Tuning a minibinder against a SnoaL-like protein

The target is a SnoaL-like domain-containing protein from Pseudomonadota. Its binding site combines one face of a helix with neighboring loops, offering hydrophobic patches bordered by polar and charged groups. Every structure and binding outcome here is a computer prediction, not a measurement.

Target sequence: MKFNDTAPVMTPAGGVPLWLASLAENATLEATVLKRPIEGRADILAVIKHAVSLYEFQHHSYKGTIGDGLYMESYRSQIQGVPIETVVVAHLNEQGETDSVVINHRPLDAALLFSKLMWERVDERFRDCYLTGPEAAAL

Starting binder, 83 residues: SIEALRKLSEDFVASGYKDPEAFRKQAVKIIEEMKGTPEYGPVKDVLMLLNVSPDQIDEALAEAAKNKKLMKAYVEILLVFIN

In silico complex, binder last:
Amino acid sequence: MKFNDTAPVMTPAGGVPLWLASLAENATLEATVLKRPIEGRADILAVIKHAVSLYEFQHHSYKGTIGDGLYMESYRSQIQGVPIETVVVAHLNEQGETDSVVINHRPLDAALLFSKLMWERVDERFRDCYLTGPEAAAL
Amino acid sequence: SIEALRKLSEDFVASGYKDPEAFRKQAVKIIEEMKGTPEYGPVKDVLMLLNVSPDQIDEALAEAAKNKKLMKAYVEILLVFIN
């Protein structure tokens, strides 16, 4: 296990919300690698478990609120030695619960690898949410 | 061990989160004993996801002990990762 922590994280003054810990029961997750949204706190956590286990590290460049109930974080990571970058935007309702999350990965080849690895790992009921390499080639 | 952490967490849930300070003390002890072993992987993933450094675990649980919603969320996430 290896951590690469060479750059400071940029955060605004004040606290950084724990968006995942505060997921609303009916929250939605959308992502570059998802063909359709995942709905519900339990289902979101079930897929995030596998996503986090793929990351060799997370090296944040930004964490903070960006106004209008929006939280953003940006980080670098690696999956099987392949660099990948991620942006997360979460909306927090007036109760402080996260009701909407969007997760985007780049570059495209790393995102396709991520999607394939997730397809291999998630419960069968989520597999059709992810795109495999052969499916992408056929588009 | 990860089995001890799972049992502690399951018992805490079953009690209705009755004694968060006892949970905190026992969880910190178990997690410290797991560091440097292969079983630590899922705990490290939870810490990374929650943006908690390994040397801040006790502080994070102390804050959660004062906030029932936060404690429930932490324990739910932990159980997802270690099960």
């Amino acid at each position: 296990m290896k951590f690469n922590d060479t750059a400071p994280v940029m955060t605004p003054a004040g606290g950084v919300p724990l968006w995942l810990a505060s997921l609303a029961e009916n929250a939605t997750l959308e992502a570059t690698v998802l063909k359709r949204p995942i709905e519900g706190r339990a289902d979101i956590l079930a897929v995030i478990k596998h996503a986090v286990s793929l990351y060799e590290f997370q090296h944040h460049s930004y964490k903070g609120t960006i106004g209008d109930g929006l939280y953003m974080e940006s980080y670098r990571s690696q999956i099987q030695g392949v660099p990948i970058e991620t942006v997360v935007v979460a909306h927090l309702n007036e109760q402080g619960e996260t009701d909407s999350v969007v997760i985007n990965h780049r570059p495209l080849d790393a995102a396709l690898l991520f999607s394939k690895l997730m397809w291999e790992r998630v419960d069968e009921r989520f597999r059709d949410c992810y795109l495999t390499g052969p499916e992408a080639a056929a588009l | 061990s990860i089995e001890a952490l799972r049992k502690l967490s399951e018992d805490f849930v079953a009690s209705g989160y009755k004694d968060p300070e006892a949970f905190r003390k026992q969880a910190v002890k178990i997690i410290e004993e797991m560091k440097g072993t292969p079983e630590y992987g899922p705990v490290k993933d939870v810490l990374m996801l929650l943006n908690v450094s390994p040397d801040q675990i006790d502080e994070a649980l102390a804050e959660a002990a004062k906030n029932k919603k936060l404690m429930k969320a932490y324990v739910e996430i932990l159980l997802v990762f270690i099960n």

The binder mainly uses its third and fifth helices, which meet the target's helix around R41 to S53 and its loops around L18 to A21 and F57 to Q58. Each step makes several mutations in the binder and compares the result with the parent sequence, the best design so far.

The first step, K44R, L49F and Y74R, is predicted to weaken binding. In the parent, binder L49 rests against target L20, I48 and V52, binder Y74 lies on target L18, and binder K44 has no lasting contact. Phenylalanine may crowd the first patch, and arginine brings charge to the second. The variant has no reliable pose, so these are inferences.

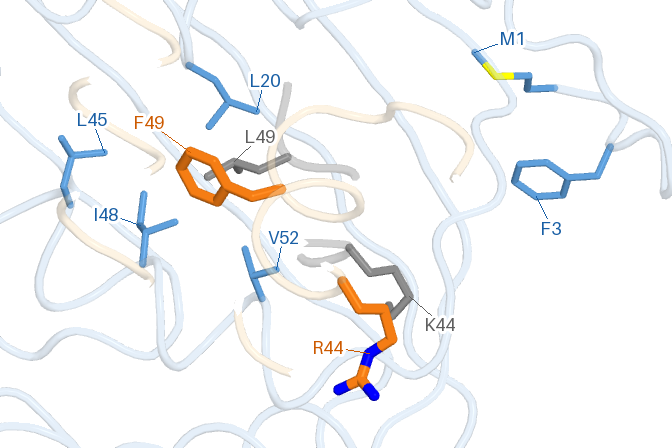
L49F and K44R near target L20, I48 and V52, with old side chains in gray, new ones in orange and target residues in blue. Dashes in these pictures mark polar contacts in a single prediction; the description keeps to bonds found in a majority of the models.

With K44L, M48S and F81Y, predicted binding is weaker. The parent's M48 reaches target F57 and Q58, while its F81 sits against target K49 and V52. Serine is probably too short to replace methionine there. No dependable pose shows what the new leucine or tyrosine does.

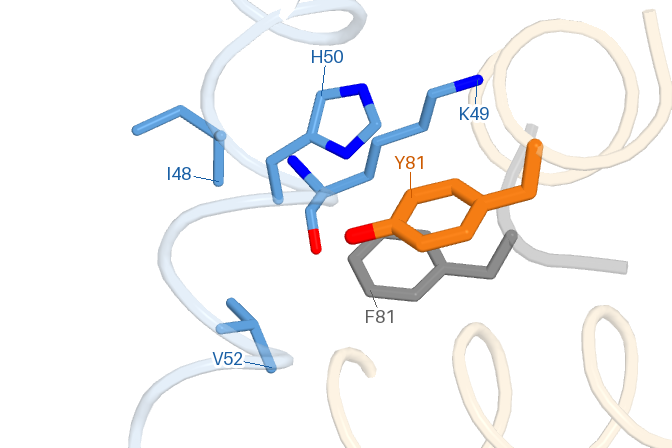
F81Y beside target I48, K49 and V52.

Next come K44P, D45M, L50I and L70K, which are predicted to weaken binding. Binder D45 normally lies against target V52 and S53, while binder L50 and L70 only graze target L18. The variant's placement is uncertain, but proline could distort the third helix, and lysine may be a poor neighbor for the target's leucine.

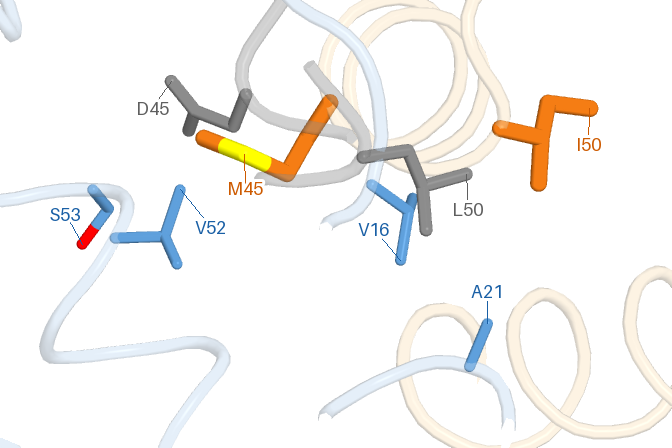
D45M and L50I with target V16, A21, V52 and S53.

Combining D45F, N51T, A73V and E76Y gives weaker predicted binding, with no settled pose. The parent's E76 forms a salt bridge with target R41, which neutral tyrosine cannot keep. Threonine may also miss the hydrogen bond from binder N51 to target K63, and valine needs more room than binder A73 does against target A21.

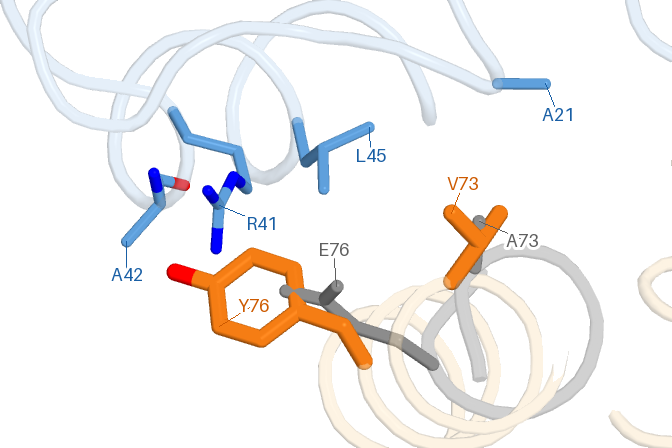
E76Y and A73V near target A21, R41 and L45.

The set L70Y, Y74F, V80F and F81W is predicted to weaken binding. Binder V80 nestles against target L45 and K49, with a backbone hydrogen bond to the latter. Enlarging both it and its neighbor F81 may keep the two helices apart, though the model cannot place this variant with any certainty.

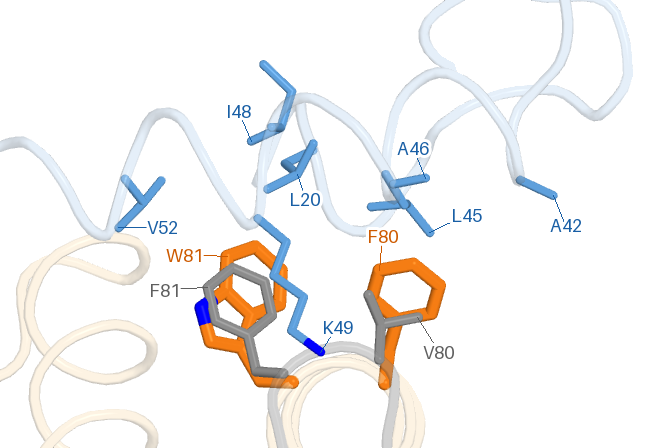
F81W and V80F facing target L45, I48, K49 and V52.

For L49I, L50R and F81W, predicted binding is weaker. Isoleucine branches closer to the backbone than leucine and may fit target L20, I48 and V52 less well. Arginine adds charge near target L18, and tryptophan adds bulk near target K49. Without a trustworthy pose, the cause stays open.

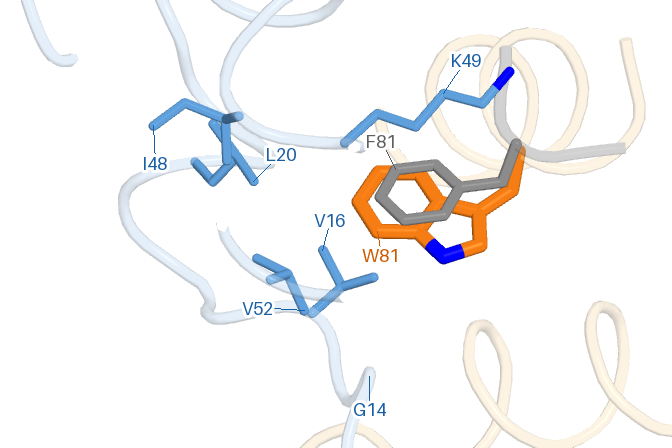
F81W near target L20, I48, K49 and V52.

M48L, I77V and N83D together are predicted to weaken binding, and no clear arrangement emerges. The first two are conservative but shorten the binder's reach, from M48 toward target F57 and Q58 and from I77 toward target A21. The aspartate could attract target K49, which binder N83 just brushes, but any such gain is outweighed.

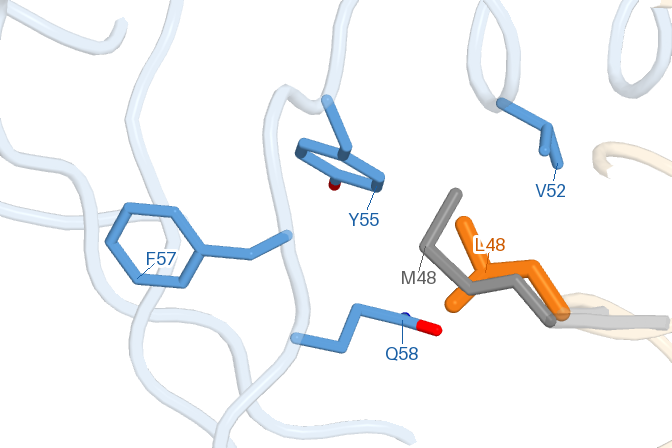
M48L beside target V52, F57 and Q58.

The next step, Y40E, G41D, L47F and N51Q, is predicted to strengthen binding. Binder Q51 keeps the hydrogen bond to target K63 and adds packing against target V16 and L18, plausibly through its extra length. Binder D41 bonds to the backbone of target M1, while binder E40 and F47 make no persistent contact. The pose also shifts: binder D45, M48 and L49 gain target F3, while D45 leaves target V52 and M48 leaves target F57 and Q58. No mutation can be credited alone, and all four enter the parent sequence.

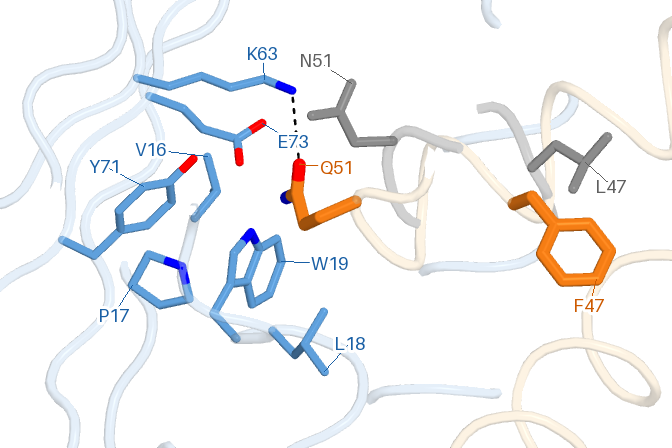
N51Q and L47F with target V16, L18 and K63.

With D45T, L49V, K69R and F81Y, predicted binding is much weaker. In the new parent, binder D45 bonds to the backbone of target K2, binder L49 touches target F3, L20 and V52, and binder K69 pairs with target E97. Binder F81 covers target L20, I48, K49 and V52. Arginine keeps the positive charge, but threonine loses a charge and valine loses reach. Those losses may matter, although the variant's pose is unresolved.

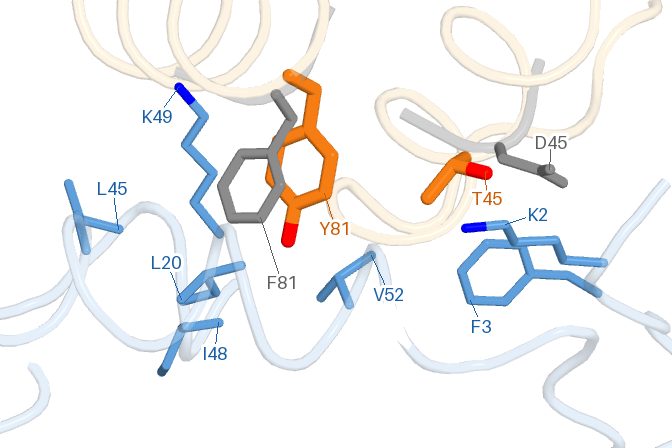
F81Y and D45T laid onto the parent's pose, near target K2, F3, K49 and V52.

E21D, P42K, I57L and F81Y are predicted to strengthen binding greatly. The first three sites have no regular target contact before or after, and binder Y81 only skims target K49 and S53, giving up phenylalanine's packing. The pose moves, and binder K44 now hydrogen-bonds to the backbone of target V52 and Y55 and lies along target E56. Binder D45 and L49 let go of target F3, and binder Q51 leaves target V16.

Replacing proline may steady the third helix, and tyrosine's hydroxyl may favor a more exposed position. F81Y also appeared in two sets with weaker predicted binding, so its value may depend on its companions. All four mutations carry forward.

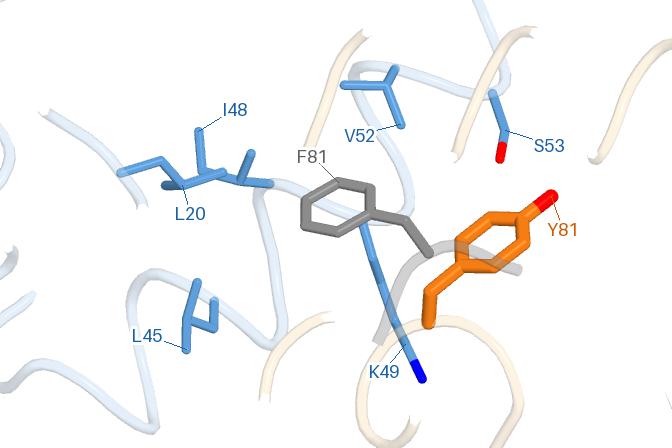
F81Y near target I48, K49, V52 and S53.

The combination K44L, L49F and Q56H is predicted to weaken binding sharply, leaving no credible pose. Leucine's side chain cannot donate the hydrogen bonds that binder K44 now makes to the target backbone. Phenylalanine may again be too bulky where binder L49 meets target L20 and V52. Binder Q56 has only a glancing contact with target T11.

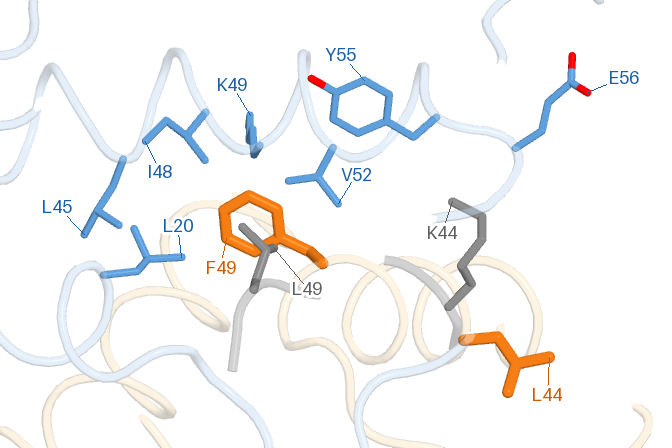
L49F and K44L with target L20, V52, Y55 and E56.

With A27L, D55G and T in place of I82, written I82T, predicted binding is stronger. None of these positions holds a target contact in either design. Elsewhere, binder E76 gains packing against target R41, and binder D45 loses a hydrogen bond to target S53. These small changes do not explain the gain, which may come from the binder's own fold. This variant becomes the parent sequence.

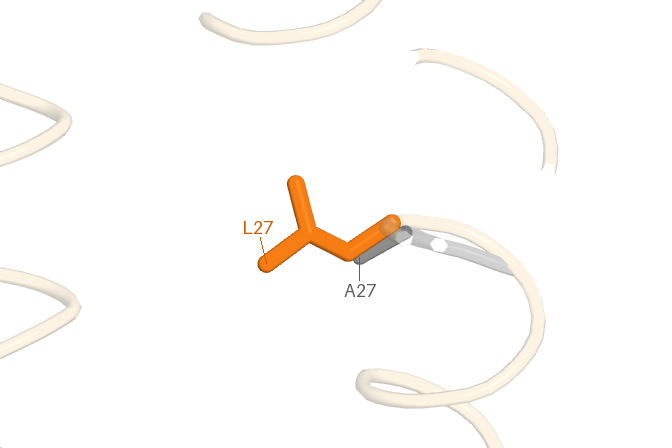
A27L, with no target residue close enough to be drawn.

M48L, L70A, E76R and I77W give far weaker predicted binding. Binder E76 pairs with target R41, so arginine would turn attraction into repulsion. Tryptophan may overfill the space binder I77 occupies among target L20, A21 and L45. The other mutations shorten binder L70, which rests on target L18, and binder M48, which spans target V52, Y55 and Q58. The new contacts cannot be modelled reliably.

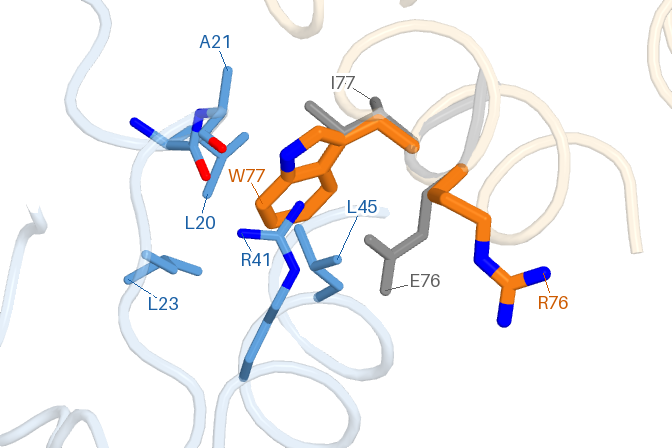
I77W and E76R laid onto the parent's pose, near target L20, A21, R41 and L45.

The step D45E, A73S and E76D is predicted to weaken binding greatly. Every charge is preserved, yet no firm pose results, which suggests that geometry matters too. Aspartate at binder position 76 may fall short of target R41 and L45, glutamate at 45 may crowd target V52 and S53, and serine puts a hydroxyl against nonpolar target A21.

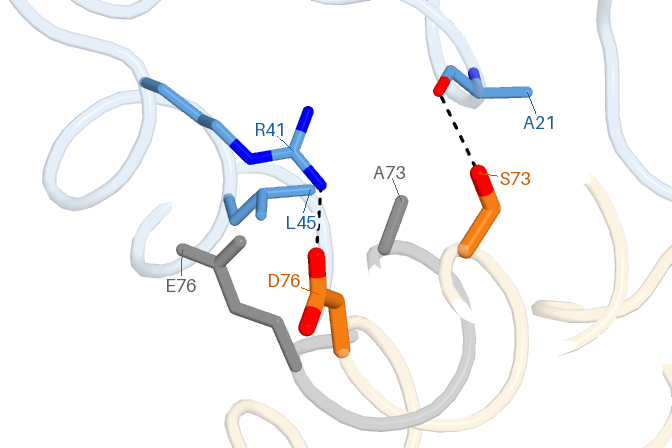
E76D and A73S beside target A21, R41 and L45.

For K35L, D41G, K42P and Y81F, predicted binding is much weaker. The first three positions stay clear of the target, and binder F81 regains packing on target I48, K49 and V52. However, the pose shifts, and binder K44 loses target E56 and its backbone bond to target V52. Binder Q51 trades its bond to target P17 for bonds to target K63 and E73. Better packing at one residue may thus come at the expense of others, and glycine and proline may loosen the third helix.

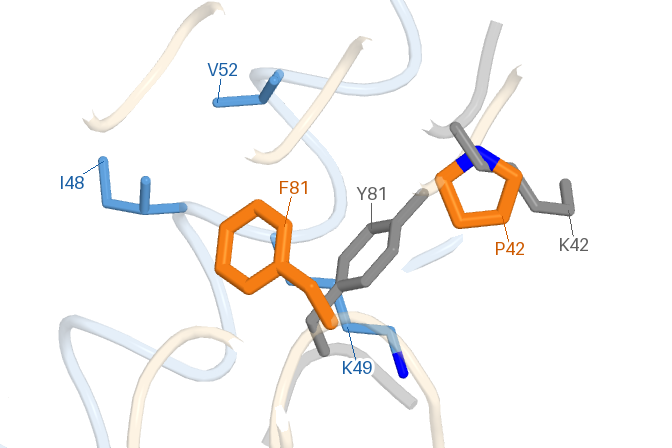
Y81F and K42P with target I48, K49 and V52.

K44H, Q51M, L70I and Y81Q are predicted to weaken binding severely. The parent's Q51 hydrogen-bonds to the backbone of target P17, W19 and L20, which methionine cannot mimic. Histidine may not reach the target backbone as binder K44 does. Isoleucine reshapes the contact with target L18, and glutamine replaces a ring that hardly meets the target. With the pose in doubt, the blame cannot be divided.

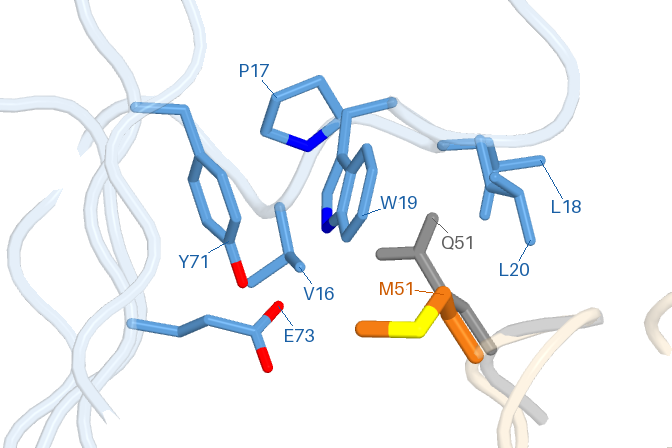
Q51M laid onto the parent's pose, near target P17, L18, W19 and L20.

The best design overall carries E21D, A27L, Y40E, G41D, P42K, L47F, N51Q, D55G, I57L, F81Y and I82T. Its predicted binding is much stronger than the starting binder's, and its interface is modelled with confidence.

Final binder: SIEALRKLSEDFVASGYKDPDAFRKQLVKIIEEMKGTPEEDKVKDVFMLLQVSPGQLDEALAEAAKNKKLMKAYVEILLVYTN

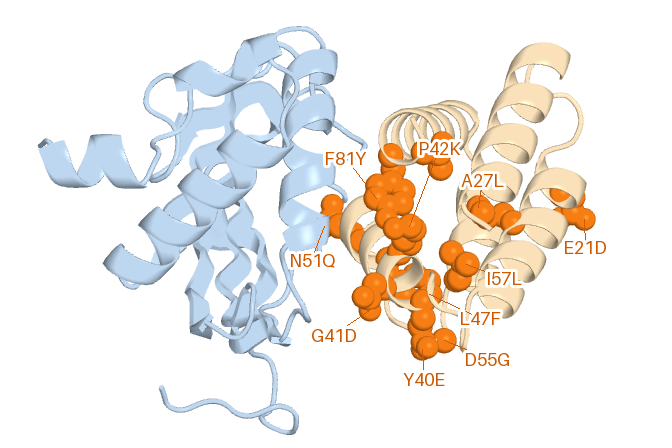
The final complex, with the target in pale blue, the binder in pale orange and side chains that differ from the start as orange spheres.

The predictions favor a closely fitted hydrophobic center. On the binder, that means leucine at 49 against target L20 and V52, and flexible methionine at 48 across target V52, Y55 and Q58. Binder L70, A73 and Y74 cover target L18 and A21, while medium-sized I77 and V80 meet target L45.

Around this center, they favor polar side chains with the right reach. Binder K44 and Q51 hydrogen-bond to the backbone of the target, binder E76 and K69 pair with target R41 and E97, and short D45 fits beside target V52 and S53. Away from direct contact, the best design has no glycine at binder position 41 or proline at 42, and has a lightly engaged tyrosine at 81.

Changes to avoid, by these predictions, include larger aromatics at binder positions 49, 77 and 80, shortening or reversing the acid at 76, and nonpolar replacements at 44 and 51. Because mutations always came in groups, each preference for a single position remains an inference.